Mutating a nanobody against a Prevotella DUF3127 protein

The starting design is a nanobody that sits against the strands and N-terminus of a DUF3127 domain-containing protein from Prevotella.

Target sequence: MEDLENVVFKVKALQPVVKGISQRDGQAWQRRDVVLEAEENVVYPDALVATLHGSMIEKFTLQEGDRLKVSLHYGVRQWQDRWFNDIRIIKFERV

Starting nanobody: DVQLQASGGGSVQAGGSLRLSCVASQNIEDFNTIGWYRQVPGSQRERVALIFLNLRLYAGSVEGRFTISRDNAKNSIYLQMNNLKPEDSAVYYCRAKSGGDYWGQGTQVTVSS

In silico complex, binder last:
Amino acid sequence: MEDLENVVFKVKALQPVVKGISQRDGQAWQRRDVVLEAEENVVYPDALVATLHGSMIEKFTLQEGDRLKVSLHYGVRQWQDRWFNDIRIIKFERV
Amino acid sequence: DVQLQASGGGSVQAGGSLRLSCVASQNIEDFNTIGWYRQVPGSQRERVALIFLNLRLYAGSVEGRFTISRDNAKNSIYLQMNNLKPEDSAVYYCRAKSGGDYWGQGTQVTVSS
């Protein structure tokens, strides 16, 4: 379910790729947090953190300043009895 | 089932202002995404303004002229449209999403030269 469809953001920052092995099924996983900044003509545009998962990380090399057309899903995840927002990039393309 | 009722459209001269309202039949805090789209006959609906969580997103053609807002106590979404241009003429639809995808019936905005 896409909560936000085909909206252009600027890549403000890229966090490192984080990799691991799922304890549930032994499958390798990877994720990368991307800070997406709204395209606004203001000093401090609004921003959010969204995550690329799995093979989406290798689709193409991202750089700060890239303009991306993204679709996002809002979810939550639990880790060690704490809940976190989990905004996922479910599709994207360079603009 | 969610019902959205849009209102506030009308005719205005270029440079004028209108304020659209959309009243939801349930608490708008239940939706992850709320906002406004518009459609000119023969074209696809296009995004005008959205609130995604607390982030406000605007189409480039309306940036600086339109302001989206909400009033949770009144279950209402608003679009303040300033400095209107003839190309803003369209049927404006409110939309709300959270698992489901709901549309208002639309309100006509006509901007004359």

Every structure and outcome here is computed, and none comes from an experiment. Residues are numbered sequentially along each chain, not by an antibody scheme.

The nanobody's CDR2 covers a largely hydrophobic surface. Its F52 lies among target L4, L48, L72, Y74 and I87, while its L53, L55 and L57 extend the contact from target Y74 across to V7 and F9. Polar residues from CDR1 and CDR3 meet the target's acidic E2, D3 and E5, and framework R47 rests on target V7. Each trial mutates the incumbent, meaning the best design so far.

Trial 1. What does N32D do in CDR1, where the asparagine hydrogen-bonds to target D3 and leans on target Y74? Prediction: Modelled binding is greatly reduced, and no reliable pose emerges. Aspartate keeps the shape but cannot donate a side-chain hydrogen bond, and its charge probably repels target D3. The starting design remains the incumbent.

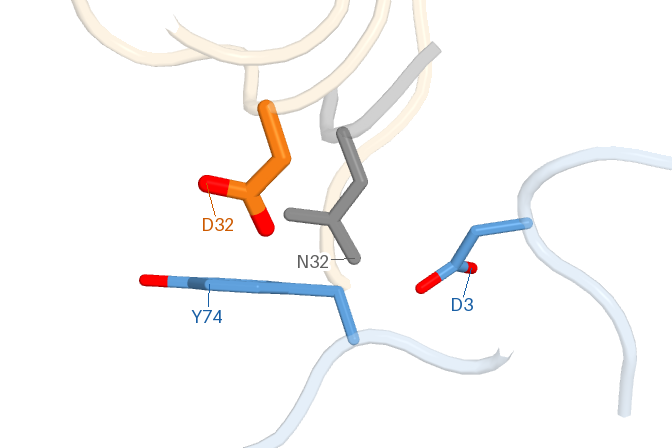
N32D beside target D3 and Y74, with the old side chain gray, the new one orange and target residues blue. These views use one predicted model apiece and draw its polar contacts as dashes; the text counts only contacts that most of the models share.

Trial 2. How does F52L/L57W/G100D fare, given that F52 sits in the hydrophobic patch, L57 touches target L4, V7 and F9, and G100 grazes target M1? Prediction: The variant comes out far behind, with its placement uncertain, and is dropped. A lost ring, added bulk or a new charge near the acidic N-terminus could each contribute, but this trial cannot separate them.

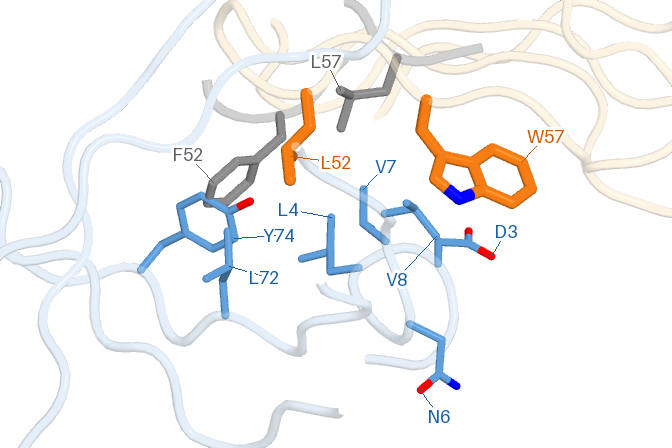
F52L and L57W, with target residues including L4, V7, L72 and Y74.

Trial 3. What happens with F52Y, which adds a hydroxyl to the ring lying against target L4, L48, L72, Y74 and I87? Prediction: Computed affinity is much lower, and the model offers no dependable contacts. Burying a hydroxyl among nonpolar side chains may cost it its water without supplying a new partner. The binder keeps F52.

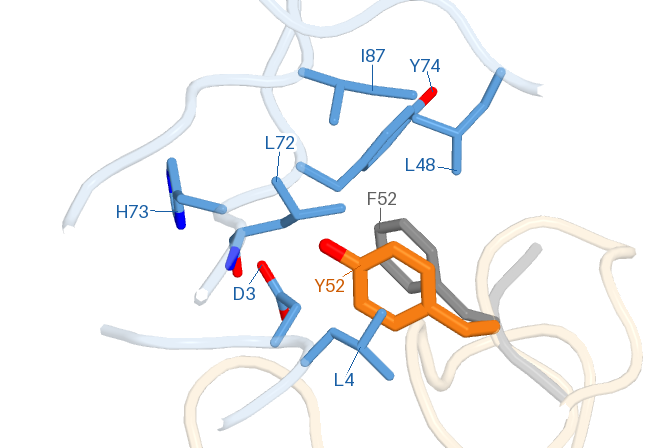
F52Y laid onto the incumbent's pose, among target L4, L48, L72, Y74 and I87.

Trial 4. In CDR3, K97 forms a salt bridge with target E5 and a hydrogen bond to the backbone of target E2. What follows from K97E? Prediction: The reversal is expected to diminish binding sharply, and the complex is left poorly defined. Glutamate can supply neither of lysine's interactions and is probably repelled by this acidic stretch. K97 stays.

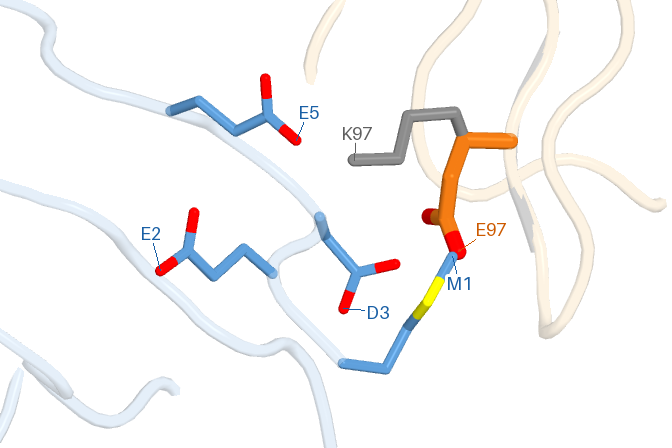
K97E superimposed on the incumbent's pose, near target M1, E2, D3 and E5.

Trial 5. How does the patch around target L4, L48 and L72 respond when F52Q exchanges the ring touching it for an amide? Prediction: The modelled interface deteriorates severely, leaving no trustworthy pose, and the mutation is discarded. As with tyrosine, a polar group seems poorly suited here, and glutamine also gives up the broad aromatic face.

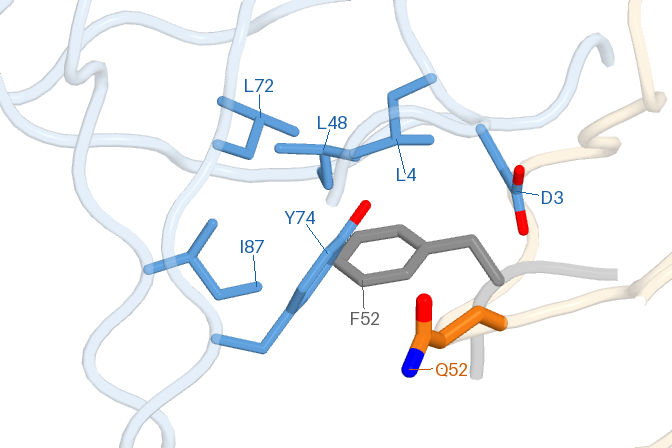
F52Q with target D3, L4, L48, L72, Y74 and I87.

Trial 6. What is the effect of T33D, at a CDR1 threonine that hydrogen-bonds to the backbone of target D3? Prediction: Expected affinity is far lower, so T33 is retained. The variant cannot be placed with confidence, but a plausible explanation is that aspartate disturbs the backbone bond while bringing negative charge to an acidic segment.

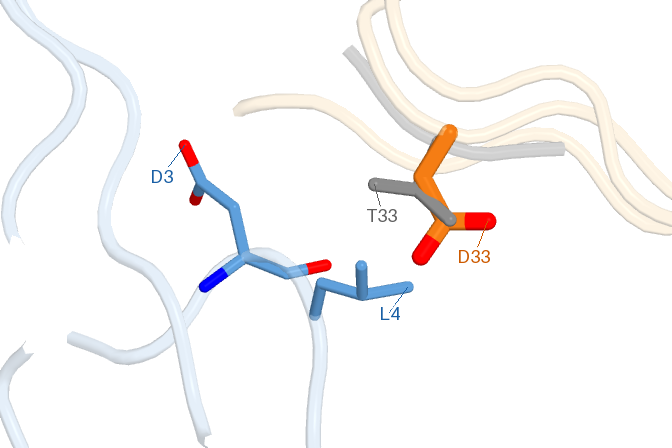
T33D next to target D3 and L4.

Trial 7. What comes of L57P, which replaces the leucine resting on target L4, V7 and F9? Prediction: Modelled binding is reduced, and the new contacts are uncertain. Proline has less reach than leucine and lacks a backbone NH, so it may both leave a gap and distort the end of CDR2. The starting design still stands.

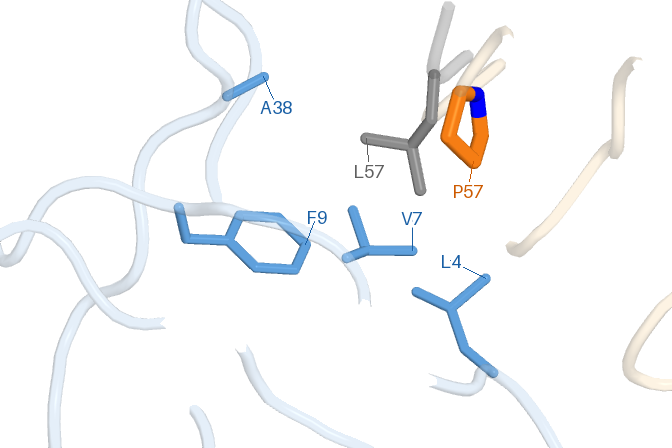
L57P with target L4, V7, F9 and A38.

Trial 8. What comes of N32P, which replaces the asparagine bonded to target D3 and touching target Y74? Prediction: Modelled binding is improved, and N32P is carried forward. P32 rests against both target residues without the hydrogen bond, while binder R47 loses its contact with target V7. Proline may hold CDR1 in a shape that fits, repaying the lost bond with rigidity and close packing.

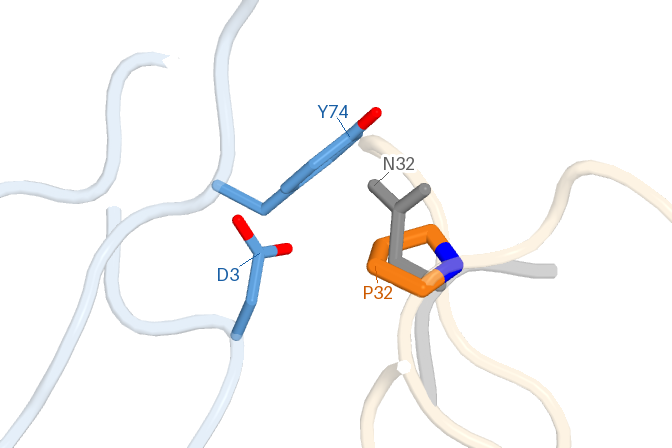
N32P beside target D3 and Y74.

Trial 9. Binder F52 now touches target D3, L4, L48, L72 and Y74, binder L55 meets target F9, D46, A47 and L48, and binder G99 brushes target M1 and D3. How does F52G/L55I/G99Q compare? Prediction: It falls far behind the incumbent and has no well-defined pose, so it is set aside. Removing the F52 ring is a likely cause, given the earlier trials there, though the other mutations may contribute.

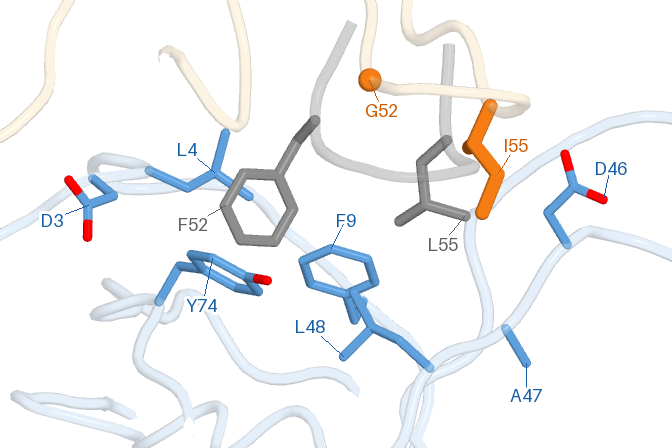
F52G and L55I laid onto the incumbent's pose, with target residues including L4, F9, L48 and Y74.

Trial 10. What does L57I do, moving the branch of a side chain that now contacts target L4 and V7? Prediction: Computed binding is essentially unchanged, and the incumbent keeps leucine. I57 touches the same target residues. Together with the proline result, this suggests that an aliphatic side chain of this size matters more than where it branches.

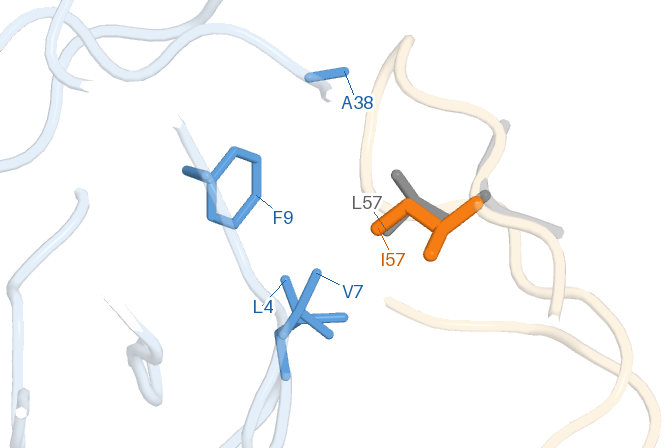
L57I with target L4, V7, F9 and A38.

Trial 11. What if T33R puts a positive charge in place of the threonine bonded to the backbone of target D3? Prediction: Computed affinity is much lower, no convincing pose is found, and T33 stays. Since both aspartate and arginine fare badly, the position probably depends on a small side chain with the right hydrogen-bond geometry, which opposite charges alone cannot replace.

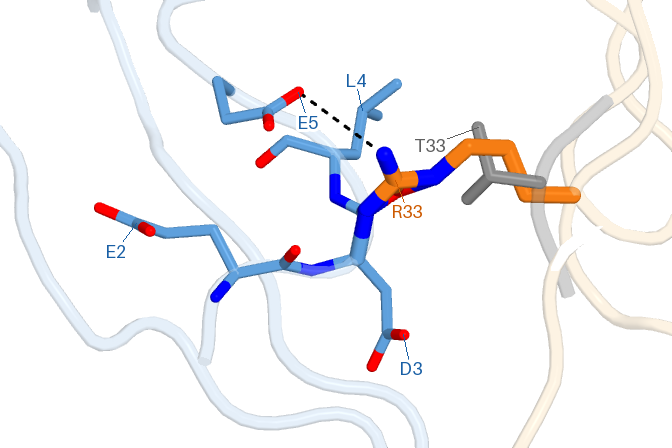
T33R near target E2, D3, L4 and E5.

Trial 12. In CDR2, N54 only skims target D46 and A47. How does N54K fare? Prediction: The mutation is expected to diminish binding and is not kept. K54 makes no lasting contact with the target, despite the aspartate nearby. Its long, flexible side chain may be more comfortable in solvent than fixed in a salt bridge.

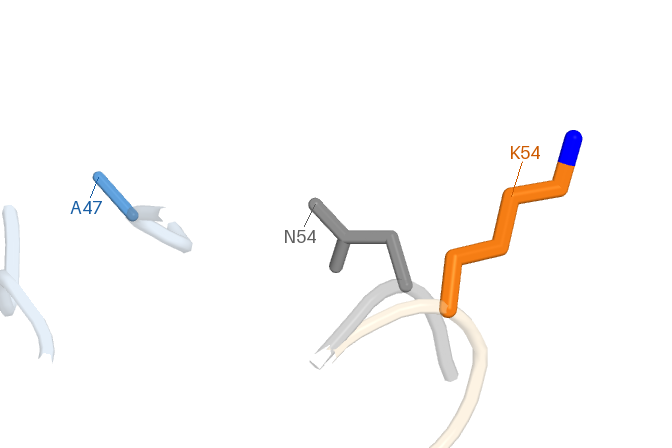
N54K with target A47.

Trial 13. How does N54H fare at the same light contact with target D46 and A47? Prediction: This variant comes out ahead and becomes the incumbent, carrying N32P/N54H. H54 lies against target D46 and L48 and hydrogen-bonds to the backbone of target A47. A compact, flat ring with polar nitrogens seems able to pack and bond here in a way that asparagine and lysine do not.

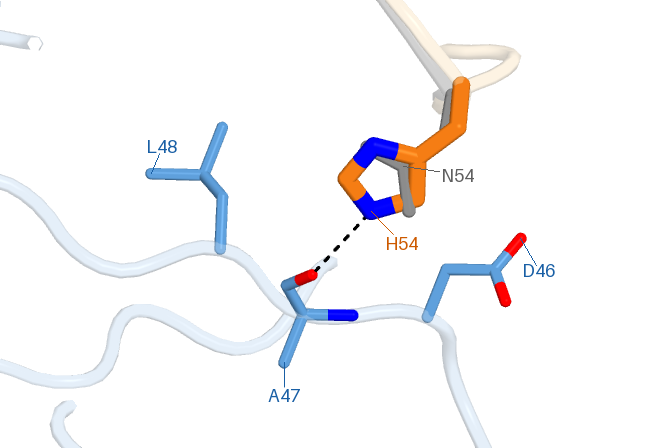
N54H with target D46, A47 and L48.

Trial 14. What results from I28V/L55V/D101E, where L55 touches target F9, D46, A47 and L48, and neither I28 nor D101 has a persistent target contact? Prediction: The modelled interface improves, and all three mutations join the incumbent. V55 touches target D46 and L48, V28 stays out of contact, and E101 sits near the like-charged target E5. Binder R47 gains hydrogen bonds to the backbone of target E5 and N6, and binder F52 regains target I87, although binder K97 loses its salt bridge. The smaller valine may let the nanobody settle differently, but no single mutation can be credited.

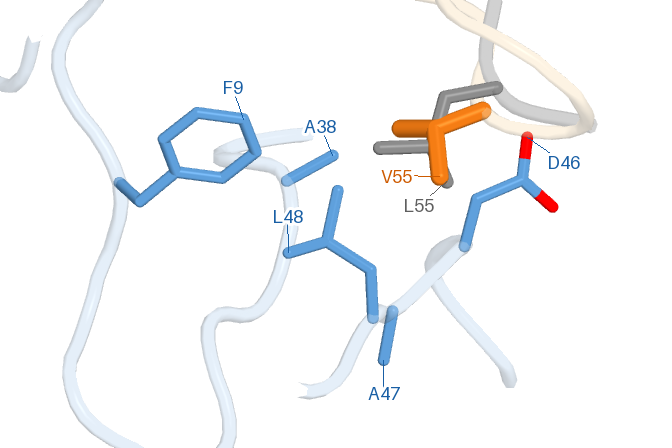
L55V with target F9, A38, D46, A47 and L48.

Trial 15. What does V55I do, adding a carbon to the side chain that meets target D46 and L48? Prediction: Expected affinity is lower, so valine remains. I55 keeps those contacts and adds target A47, but binder R56 loses its backbone hydrogen bond and salt bridge to target D46, and binder L57 loses touch with target A38. The extra bulk appears to lift its neighbours away from their partners.

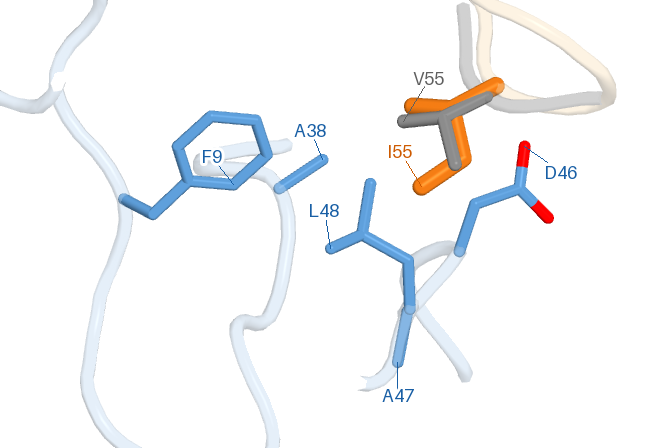
V55I with target F9, A38, D46, A47 and L48.

Trial 16. Does G100S matter, at a CDR3 glycine with no consistent target contact? Prediction: Modelled binding is about the same, and the incumbent is retained. S100 does not engage the target either, so there is presumably room for a small side chain but nothing for it to hold.

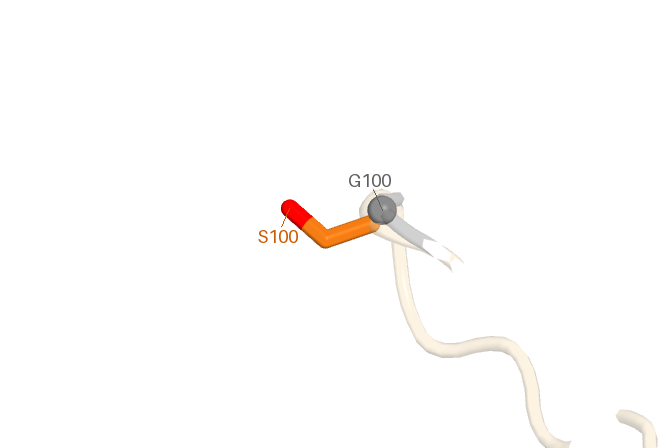
G100S, with no target residue close enough to be drawn.

Trial 17. What happens when P32L replaces the proline lying against target D3 and Y74? Prediction: The modelled interface deteriorates markedly, and proline stays. L32 still touches both residues, but binder T33 loses its hydrogen bond to the target D3 backbone and binder F52 loses target I87. Framework E63 also moves away from the like-charged target E40. A larger residue with a freer backbone probably shifts the fit, suggesting that proline's advantage lies in shape more than hydrophobicity.

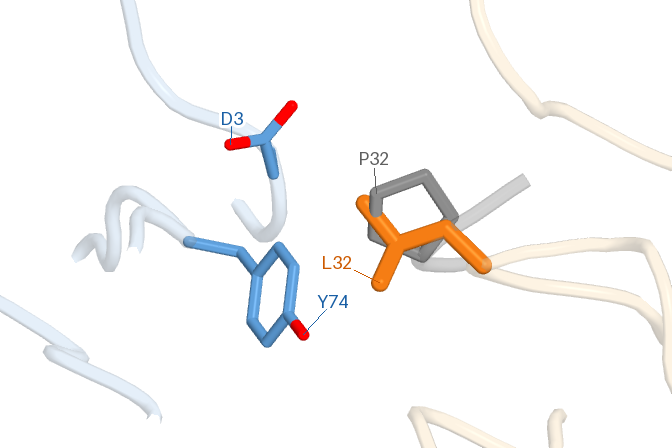
P32L beside target D3 and Y74.

Trial 18. Binder R56 holds target D46 through a backbone hydrogen bond and a salt bridge. What is the effect of R56D? Prediction: Computed binding is greatly reduced, with no reliable arrangement of the two proteins. Aspartate would set one carboxylate against another, likely turning attraction into repulsion. R56 is kept.

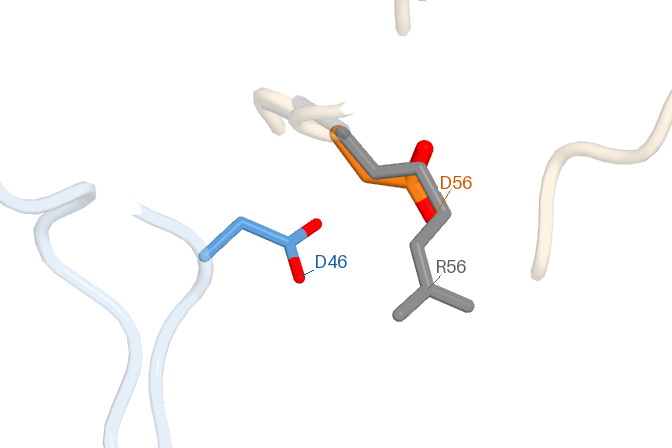
R56D superimposed on the incumbent's pose, beside target D46.

Trial 19. How does F52I/R56K/R95K compare, when F52 occupies the hydrophobic patch and the arginines form salt bridges with target D46 and E5, respectively? Prediction: It comes out far behind, its pose unresolved, and is discarded. Each mutation preserves hydrophobicity or charge, so the loss may reflect the shape of the ring or the reach and bonding of arginine. Their individual shares are unknown.

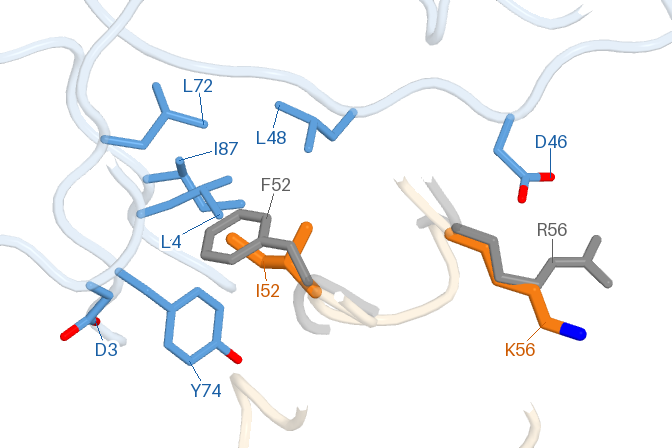
F52I and R56K, with target residues including L4, D46, L48 and Y74.

The best design overall is the one from trial 14. It carries I28V/N32P/N54H/L55V/D101E, has a confidently modelled interface, and comes out far ahead of the start in the prediction.

Final nanobody: DVQLQASGGGSVQAGGSLRLSCVASQNVEDFPTIGWYRQVPGSQRERVALIFLHVRLYAGSVEGRFTISRDNAKNSIYLQMNNLKPEDSAVYYCRAKSGGEYWGQGTQVTVSS

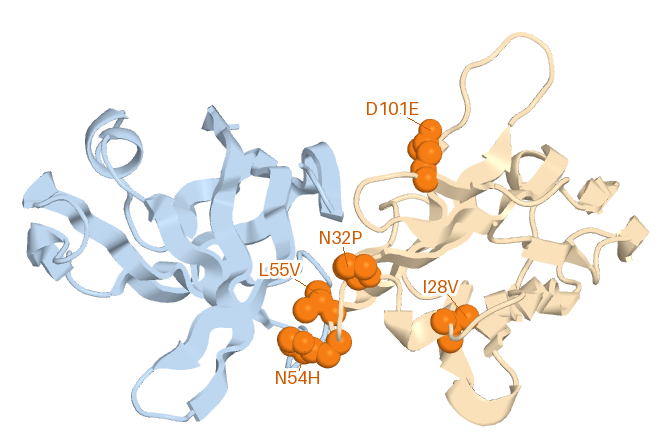
The whole final complex, with the target pale blue, the binder pale orange and side chains that differ from the start as orange spheres.

What does this target want from a binder? The predictions favor a hydrophobic centre built on phenylalanine at binder position 52, against target L4, L48, L72, Y74 and I87. Around it they favor leucine or isoleucine at 57, valine over isoleucine at 55, and histidine at 54 to reach the backbone of target A47. Binder L53 adds to the packing, though no trial tests it.

Along the target's acidic N-terminus, the predictions favor a compact, rigid proline at binder position 32 and a hydrogen-bonding threonine at 33. Basic residues suit the places where they reach a partner: binder R56 at target D46, and binder R95 and K97 near target E5, although R95 is never tested alone.

The changes to avoid are polar replacements for binder F52, and probably any loss of its ring, along with acids at 32, 33, 56 or 97, leucine at 32 and proline at 57. Positive charge is no general remedy for this acidic surface, since arginine at 33 and lysine at 54 both lower predicted affinity. The modelled interface does best when each side chain fits its own site and leaves its neighbours' contacts intact.